The target is a hemerythrin-like domain-containing protein from Sulfolobales.

Target sequence: MIIDPISLLKFEHSILRVRFQMIKECLNIELGWKMLENTHYFIVNWHAKIEDKYVFPVLEKMGINVKPLSNDHLLIEKYGNSVLKERRKDWAERYIRIVIDHNLNEEKIFPKEIERDILKDIITDMRNFSGYFEFTGLSEYDLYYSD

Starting minibinder: MEKIIIKFGKDEEKKLIKIIKFLESELLKEVIKALKDKGVDAEKVAENIKKKMSSEIFEMAKLVNKKKKK

This is the structural model for those sequences.
């Protein structure tokens, strides 16, 4: 059972790495571009937003400089939009590298955990994010939430 | 009316085989790594992702069949 926000985000990073490997194999057909579009949507509209909303503020309070990571979220959104519009394979591969490197940088600076009650708030937002469980393969019962 | 033809040539078949082999060997490894010691059934999670991606492949084939011209 995933019981803290940091473990959840690291799991999401692993799912992104796997999905990007599959995308790279498929960029010569429409399937790869559809998979990239879905993955970019998840990053921008869920993963990065959850980090910005719930995680980075806690890290700043701990004295961690998150501004480079927040700036990366803006770059990832802007560049990914251009990649999906132009559908250039070399740009898609660079985008994938940028996201993977960003996620590894986060994992270097993330604490082992933050307040577990934050996970309850994340799960509340997750119920309003269409397709979360389909994207990640989790079920709601894989997540801890306290009453 | 335009005739829409899906061609699953050798290149597309090879890509699908690669995806399946990747899903069977690498997906499970990453999911196990991420879920180590979390009490989550990593094989179930990997199967759910594989099922979703198989559904995406099927839906994409339907869309290409509708749109593509010779």
């Amino acid at each position: 059972m995933i019981i803290d926000p940091i473990s959840l985000l690291k799991f999401e990073h692993s799912i992104l790495r796997v999905r990007f490997q599959m995308i790279k194999e498929c960029l010569n057909i429409e399937l790869g571009w559809k998979m990239l579009e879905n993955t970019h949507y998840f990053i921008v509209n869920w993963h990065a937003k959850i980090e910005d909303k719930y995680v980075f503020p806690v890290l700043e309070k701990m004295g961690i400089n998150v501004k480079p990571l927040s700036n990366d979220h803006l770059l990832i959104e802007k560049y990914g939009n251009s990649v999906l519009k132009e559908r250039r394979k070399d740009w898609a591969e660079r985008y994938i590298r940028i996201v993977i490197d960003h996620n590894l940088n986060e994992e270097k600076i993330f604490p082992k955990e933050i307040e577990r009650d934050i996970l309850k708030d994340i799960i509340t937002d997750m119920r309003n994010f269409s397709g979360y469980f389909e994207f990640t393969g989790l079920s709601e019962y894989d997540l801890y939430y306290s009453d | 009316m335009e005739k829409i033809i899906i061609k699953f040539g050798k290149d597309e078949e090879k890509k699908l085989i690669k995806i399946i082999k990747f899903l069977e060997s690498e997906l499970l490894k990453e999911v196990i790594k991420a879920l180590k010691d979390k009490g989550v059934d990593a094989e179930k999670v990997a199967e759910n992702i594989k099922k979703k991606m198989s559904s995406e492949i099927f839906e994409m084939a339907k869309l290409v069949n509708k749109k593509k011209k010779k």

All structures and binding effects described here are computed predictions, not measurements.

The first variant is A34S/V45K. Binder Ala34, in helix 1, packs against target Phe11, while Val45, in helix 2, only grazes target Leu138 and Asp142. Predicted affinity increases sharply, and this variant becomes the incumbent. Ser34 stays against Phe11, and Lys45 forms a salt bridge with Asp142. A long, positive side chain suits that acidic neighbor, so the bridge is a plausible cause, though the two mutations are not tested separately.

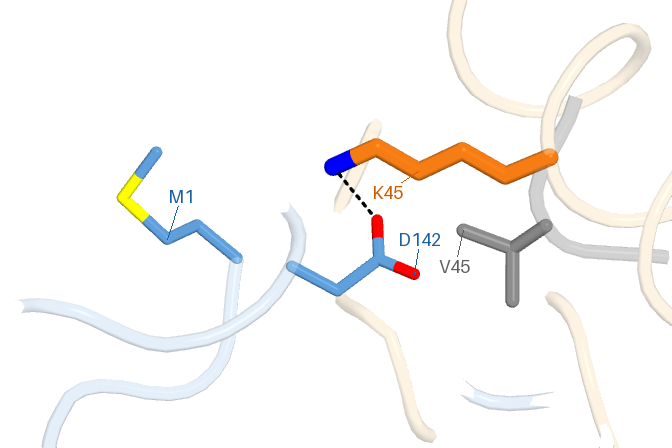
V45K near target Met1 and Asp142, with the old binder laid onto the new pose; the old side chain is gray, the new one orange and the target residues blue. The close-ups each come from a single predicted structure, whose polar contacts are dashed; the description keeps to bonds found in a majority of the models.

Next comes K18R/L23M/A61G. Binder Lys18 forms a salt bridge with target Glu25, Leu23 rests on target Met22, and Ala61 on target Leu31. Predicted affinity decreases steeply. The variant has no reliable placement on the target, so its contacts cannot be read. Glycine removes a packing methyl group and tends to loosen helices, but any of the three mutations could be responsible.

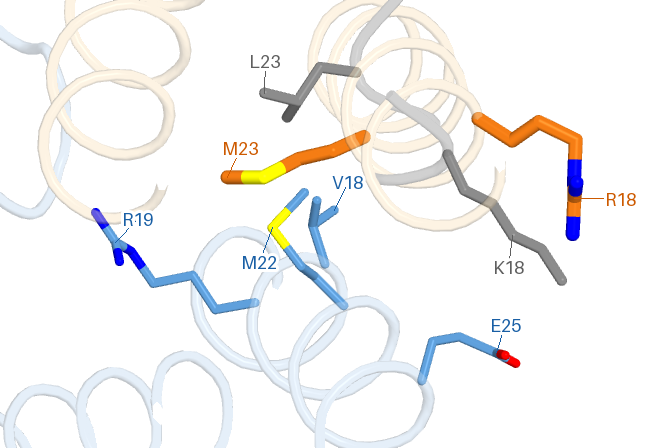
L23M and K18R with target Val18, Arg19, Met22 and Glu25.

In L35I/E56D, binder Leu35 starts out against target Phe11, with a backbone hydrogen bond to target Met1, and Glu56 pairs with target Arg19. Predicted affinity is essentially unchanged, and the incumbent stays. Ile35 merely brushes target Ile2, while Asp56 preserves the salt bridge. This suggests that a shorter acid can serve Arg19 and that the Leu35 contacts are not essential.

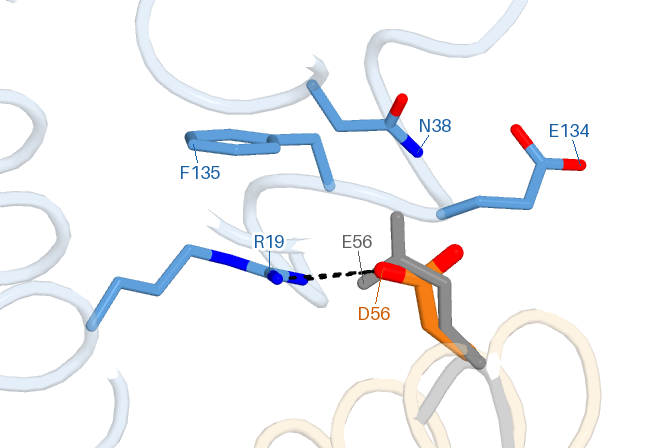
E56D with target Arg19, Asn38, Glu134 and Phe135.

E12Q/K18R alters two helix 1 residues: Glu12, which lies against target Ile29, and Lys18, the partner of target Glu25. The result is a large decrease in predicted affinity. Both new side chains barely reach those partners, the Glu25 bridge from position 18 is gone, and binder Ile19 loses packing on Glu25 and Met35 of the target. Arginine keeps the charge, but its broader tip may fit this site poorly; the effect of Gln12 cannot be separated.

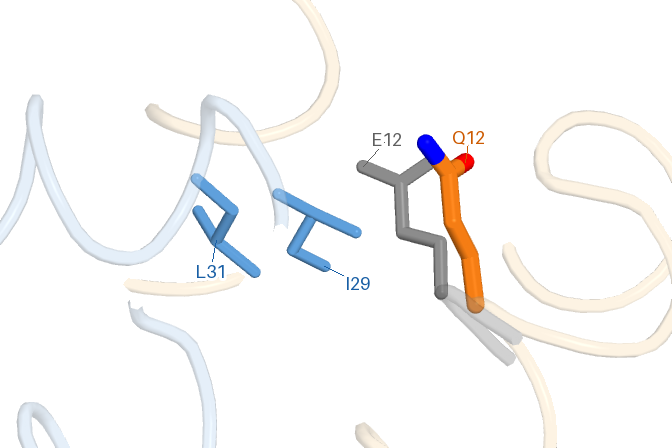
E12Q with target Ile29 and Leu31.

E12Y/E30T replaces the glutamate beside target Ile29 along with binder Glu30, which touches target Ser14 and forms a salt bridge with Arg17. Predicted affinity decreases markedly. Tyr12 packs against target Ile29 and Leu31, and Thr30 against Phe11 and Ser14, but the Arg17 bridge disappears, as does one between binder Lys15 and target Glu25. The added packing apparently cannot make up for the lost charge pairs.

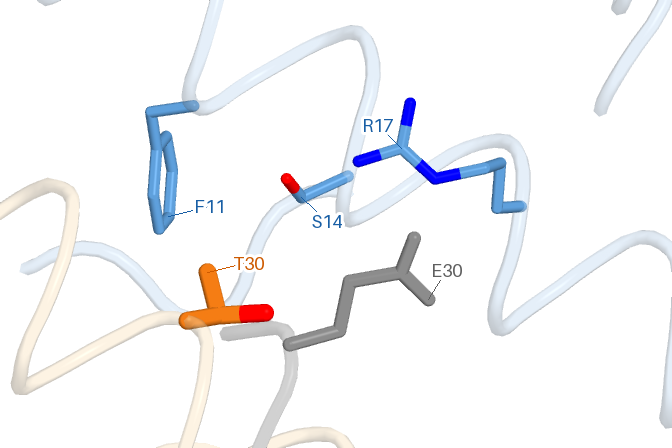
E30T with target Phe11, Ser14 and Arg17.

Both mutations in K45F/M53Q lie in helix 2, where Lys45 pairs with target Asp142 and Met53 leans on target Arg19. Here predicted affinity decreases greatly. No dependable binding arrangement emerges. Phenylalanine cannot form the salt bridge, and glutamine puts a polar amide in place of a hydrophobic side chain, so either could be costly.

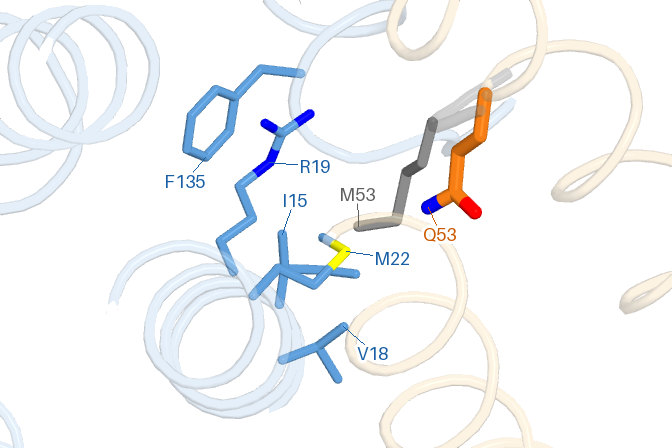
M53Q with target Ile15, Val18, Arg19, Met22 and Phe135, the variant laid onto the earlier design's pose.

K15E/L23Y returns to helix 1. Lys15 contacts target Ile29 and holds target Glu25 through a salt bridge and a hydrogen bond to its backbone; Leu23 sits on target Met22. A steep decrease in predicted affinity follows. The binder's position is too uncertain to assign contacts. Glu15 would plausibly repel Glu25, and tyrosine may be too large for the space beside Met22.

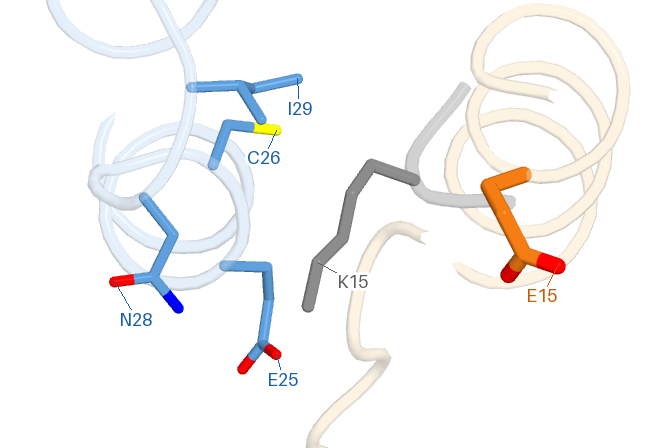
K15E with target Glu25, Cys26, Asn28 and Ile29.

K3L/F22I/D37L changes two loop residues and one in helix 1. Binder Lys3 has no stable target contact, Phe22 lies against target Gln21 and Met22, and Asp37 hydrogen bonds to the backbone of target Met1. Predicted affinity increases, making this the new incumbent. Neither leucine engages the target steadily, whereas Ile22 keeps both partners and adds Glu25. Binder Glu26 now reaches target Gln21 and Ile57 reaches target Met35, although some packing from Glu12, Lys15 and Ile19 is lost. The smaller side chain at 22 may let the helices settle closer, but the leucines could also contribute indirectly.

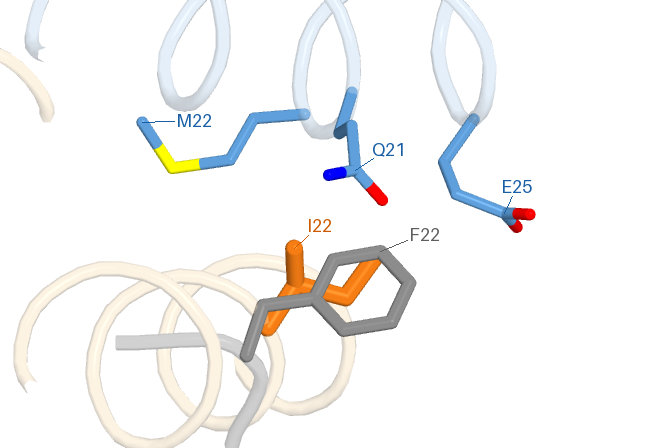
F22I with target Gln21, Met22 and Glu25.

The next variant is K33A/E56N/I57V. Binder Lys33 sits near the like-charged target Arg17, Glu56 bridges to target Arg19, and Ile57 packs against target Met22 and Met35. Predicted affinity decreases. Ala33 removes the close positive pairing, but Asn56 trades the salt bridge for a hydrogen bond and some contact with target Glu134, and Val57 only skims its neighbors. The helix 2 losses probably outweigh any relief of repulsion.

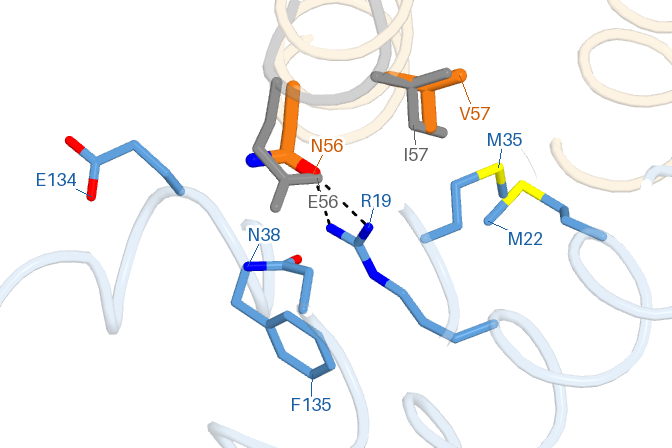
E56N and I57V with target Arg19, Met22, Met35, Asn38, Glu134 and Phe135.

M53Q/I57V takes on binder Met53, now against target Ile15 and Arg19, and Ile57, against the two target methionines. The decrease in predicted affinity is large. Gln53 hydrogen bonds to Arg19 and to the backbone of target Phe135 and Thr136, but leaves Ile15; Val57 keeps Met22 and loses Met35. The new hydrogen bonds seem a poor exchange for hydrophobic packing, perhaps because the amide must shed water to make them.

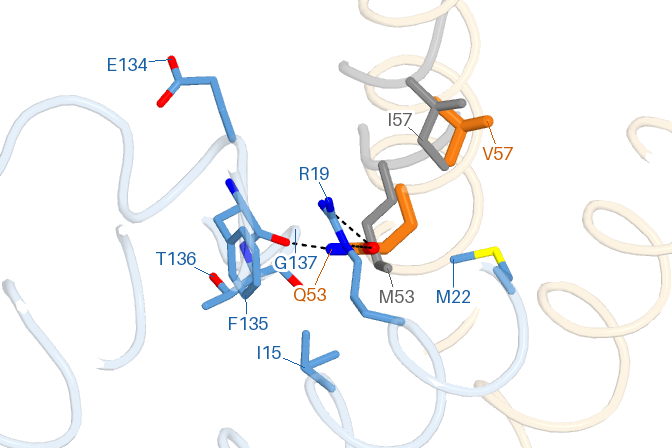
M53Q and I57V with target Ile15, Arg19, Met22, Glu134, Phe135, Thr136 and Gly137.

In E26T/E47K, the original binder Glu26 rests on target Val18 and Gln21, and Glu47 has no lasting target contact. Predicted affinity holds about level, so the incumbent is retained. Thr26 touches the same partners only lightly, and Lys47 also stays clear of the interface. Neither original side chain appears to contribute much.

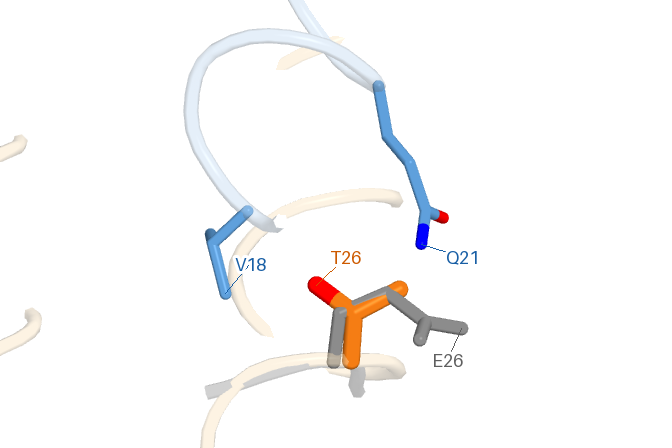
E26T with target Val18 and Gln21.

M53Q/E56N changes two binder residues that meet target Arg19: Met53, which also covers target Ile15, and Glu56, which supplies the salt bridge. Predicted affinity decreases strongly. Both amides hydrogen bond to Arg19, and Gln53 again finds the backbone of target Phe135 and Thr136, yet the packing and the bridge are gone. Asn56 and Val57 each fare worse alongside Gln53 than they do together with Ala33, which points to Met53 as important without isolating it.

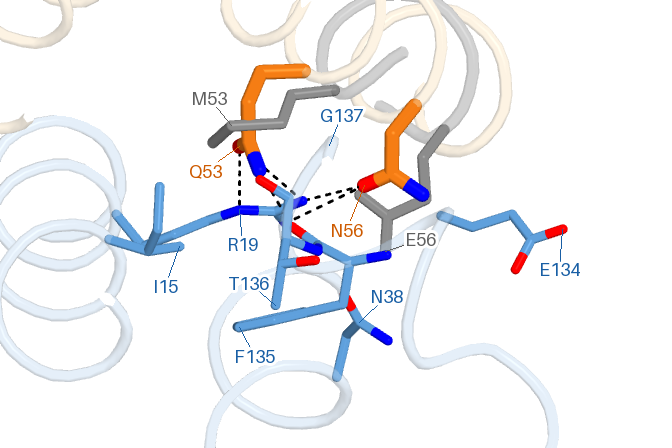
M53Q and E56N with target Ile15, Arg19, Asn38, Glu134, Phe135, Thr136 and Gly137.

For K15Y/I49V, the starting contacts are binder Lys15 with target Ile29 and the Glu25 backbone, and Ile49 with target Phe11 and Gly137. This pair decreases predicted affinity. Tyr15 spreads over target Glu25, Cys26 and Ile29 but loses the hydrogen bond, while the shorter Val49 no longer reaches Phe11. Either loss could explain the outcome.

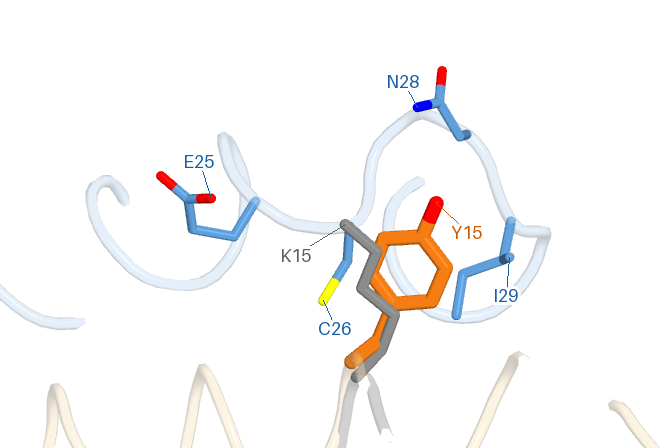
K15Y with target Glu25, Cys26, Asn28 and Ile29.

I19V/E26L involves binder Ile19, nestled among target Met22, Cys26 and Met35, and Glu26, against target Val18 and Gln21. Again comparing with the incumbent, predicted affinity decreases. Leu26 keeps both partners, but Val19 loses Met35, as does binder Ile57. Since position 26 earlier tolerated threonine, thinner packing around Met35 is the likelier cause.

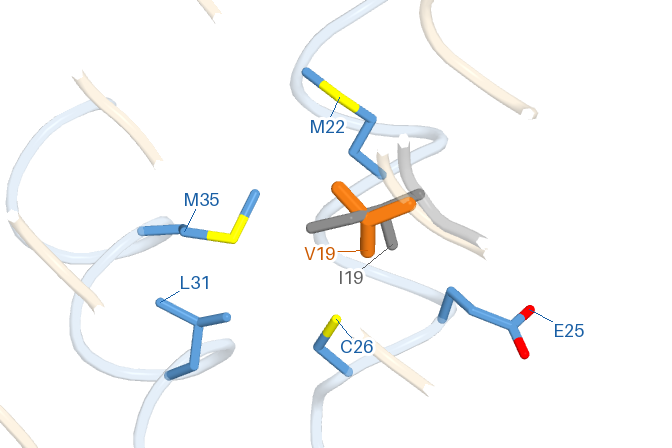
I19V with target Met22, Glu25, Cys26, Leu31 and Met35.

L16H/E56S replaces binder Leu16, which packs against target Leu31, and Glu56, the partner of target Arg19. Predicted affinity decreases substantially. His16 still meets Leu31, but Ser56 barely contacts Arg19 or Glu134 of the target. The missing salt bridge fits the earlier results, where aspartate was tolerated and asparagine accompanied losses, though a polar histidine beside leucine may add to the cost.

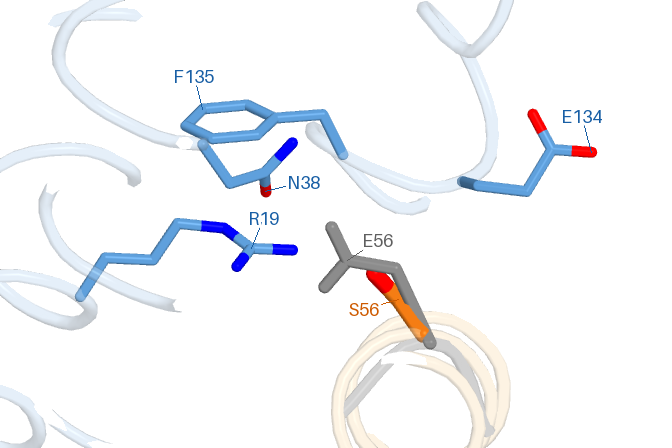
E56S with target Arg19, Asn38, Glu134 and Phe135.

D11E/L28P/M53Q changes binder Asp11 and Leu28, neither in steady contact with the target, and Met53, which covers target Ile15 and Arg19. There is a large decrease in predicted affinity. The complex cannot be modelled with confidence. Proline probably disrupts helix 1, and Gln53 again gives up a hydrophobic side chain.

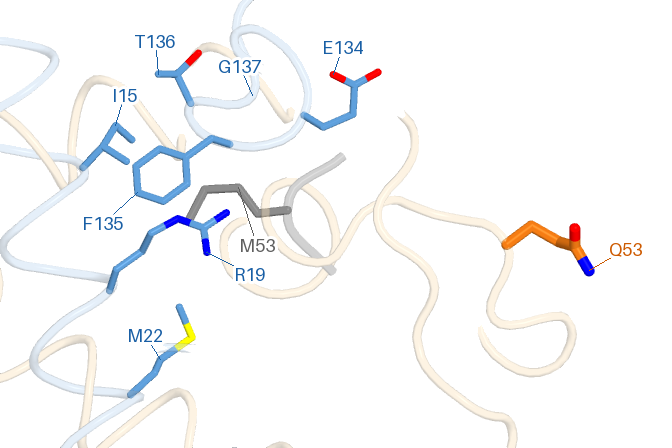
M53Q with target Ile15, Arg19, Met22, Glu134, Phe135, Thr136 and Gly137, the variant laid onto the earlier design's pose.

The best design overall carries K3L/F22I/A34S/D37L/V45K. Its interface is modelled with confidence, and its predicted affinity is far higher than that of the starting binder.

Final sequence: MELIIIKFGKDEEKKLIKIIKILESELLKEVIKSLKLKGVDAEKKAENIKKKMSSEIFEMAKLVNKKKKK

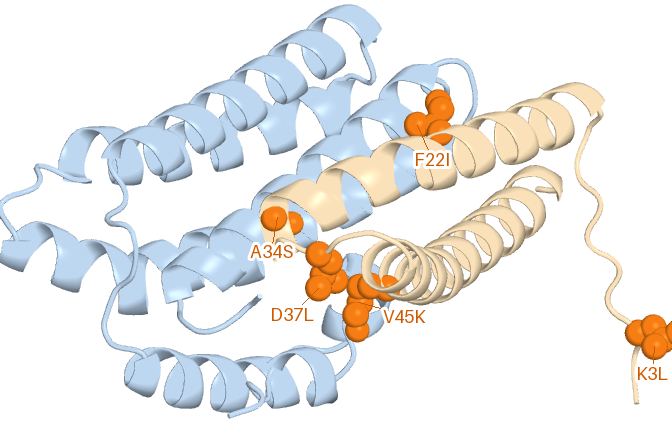
The final complex, with the target pale blue, the binder pale orange and side chains that differ from the start as orange spheres.

The predictions favor a hydrophobic center on the binder: Ile19, Ile22, Leu23 and Ile57 around target Met22, with Ile19 and Ile57 also reaching Met35, plus Met53 on target Ile15, Ile49 on Phe11, and Leu16 and Ala61 on Leu31. Around it they favor complementary charges: lysines at binder positions 15 and 18 near target Glu25, Glu30 for Arg17, Lys45 for Asp142, and glutamate or aspartate at 56 for Arg19. Positions 26, 35 and 47 appear more forgiving.

Because every variant combines mutations, these preferences are inferences. They argue against shortening the isoleucines at 19, 49 and 57, making position 53 polar, neutralizing or reversing the paired charges, substituting arginine for Lys18, and putting proline or glycine within the helices.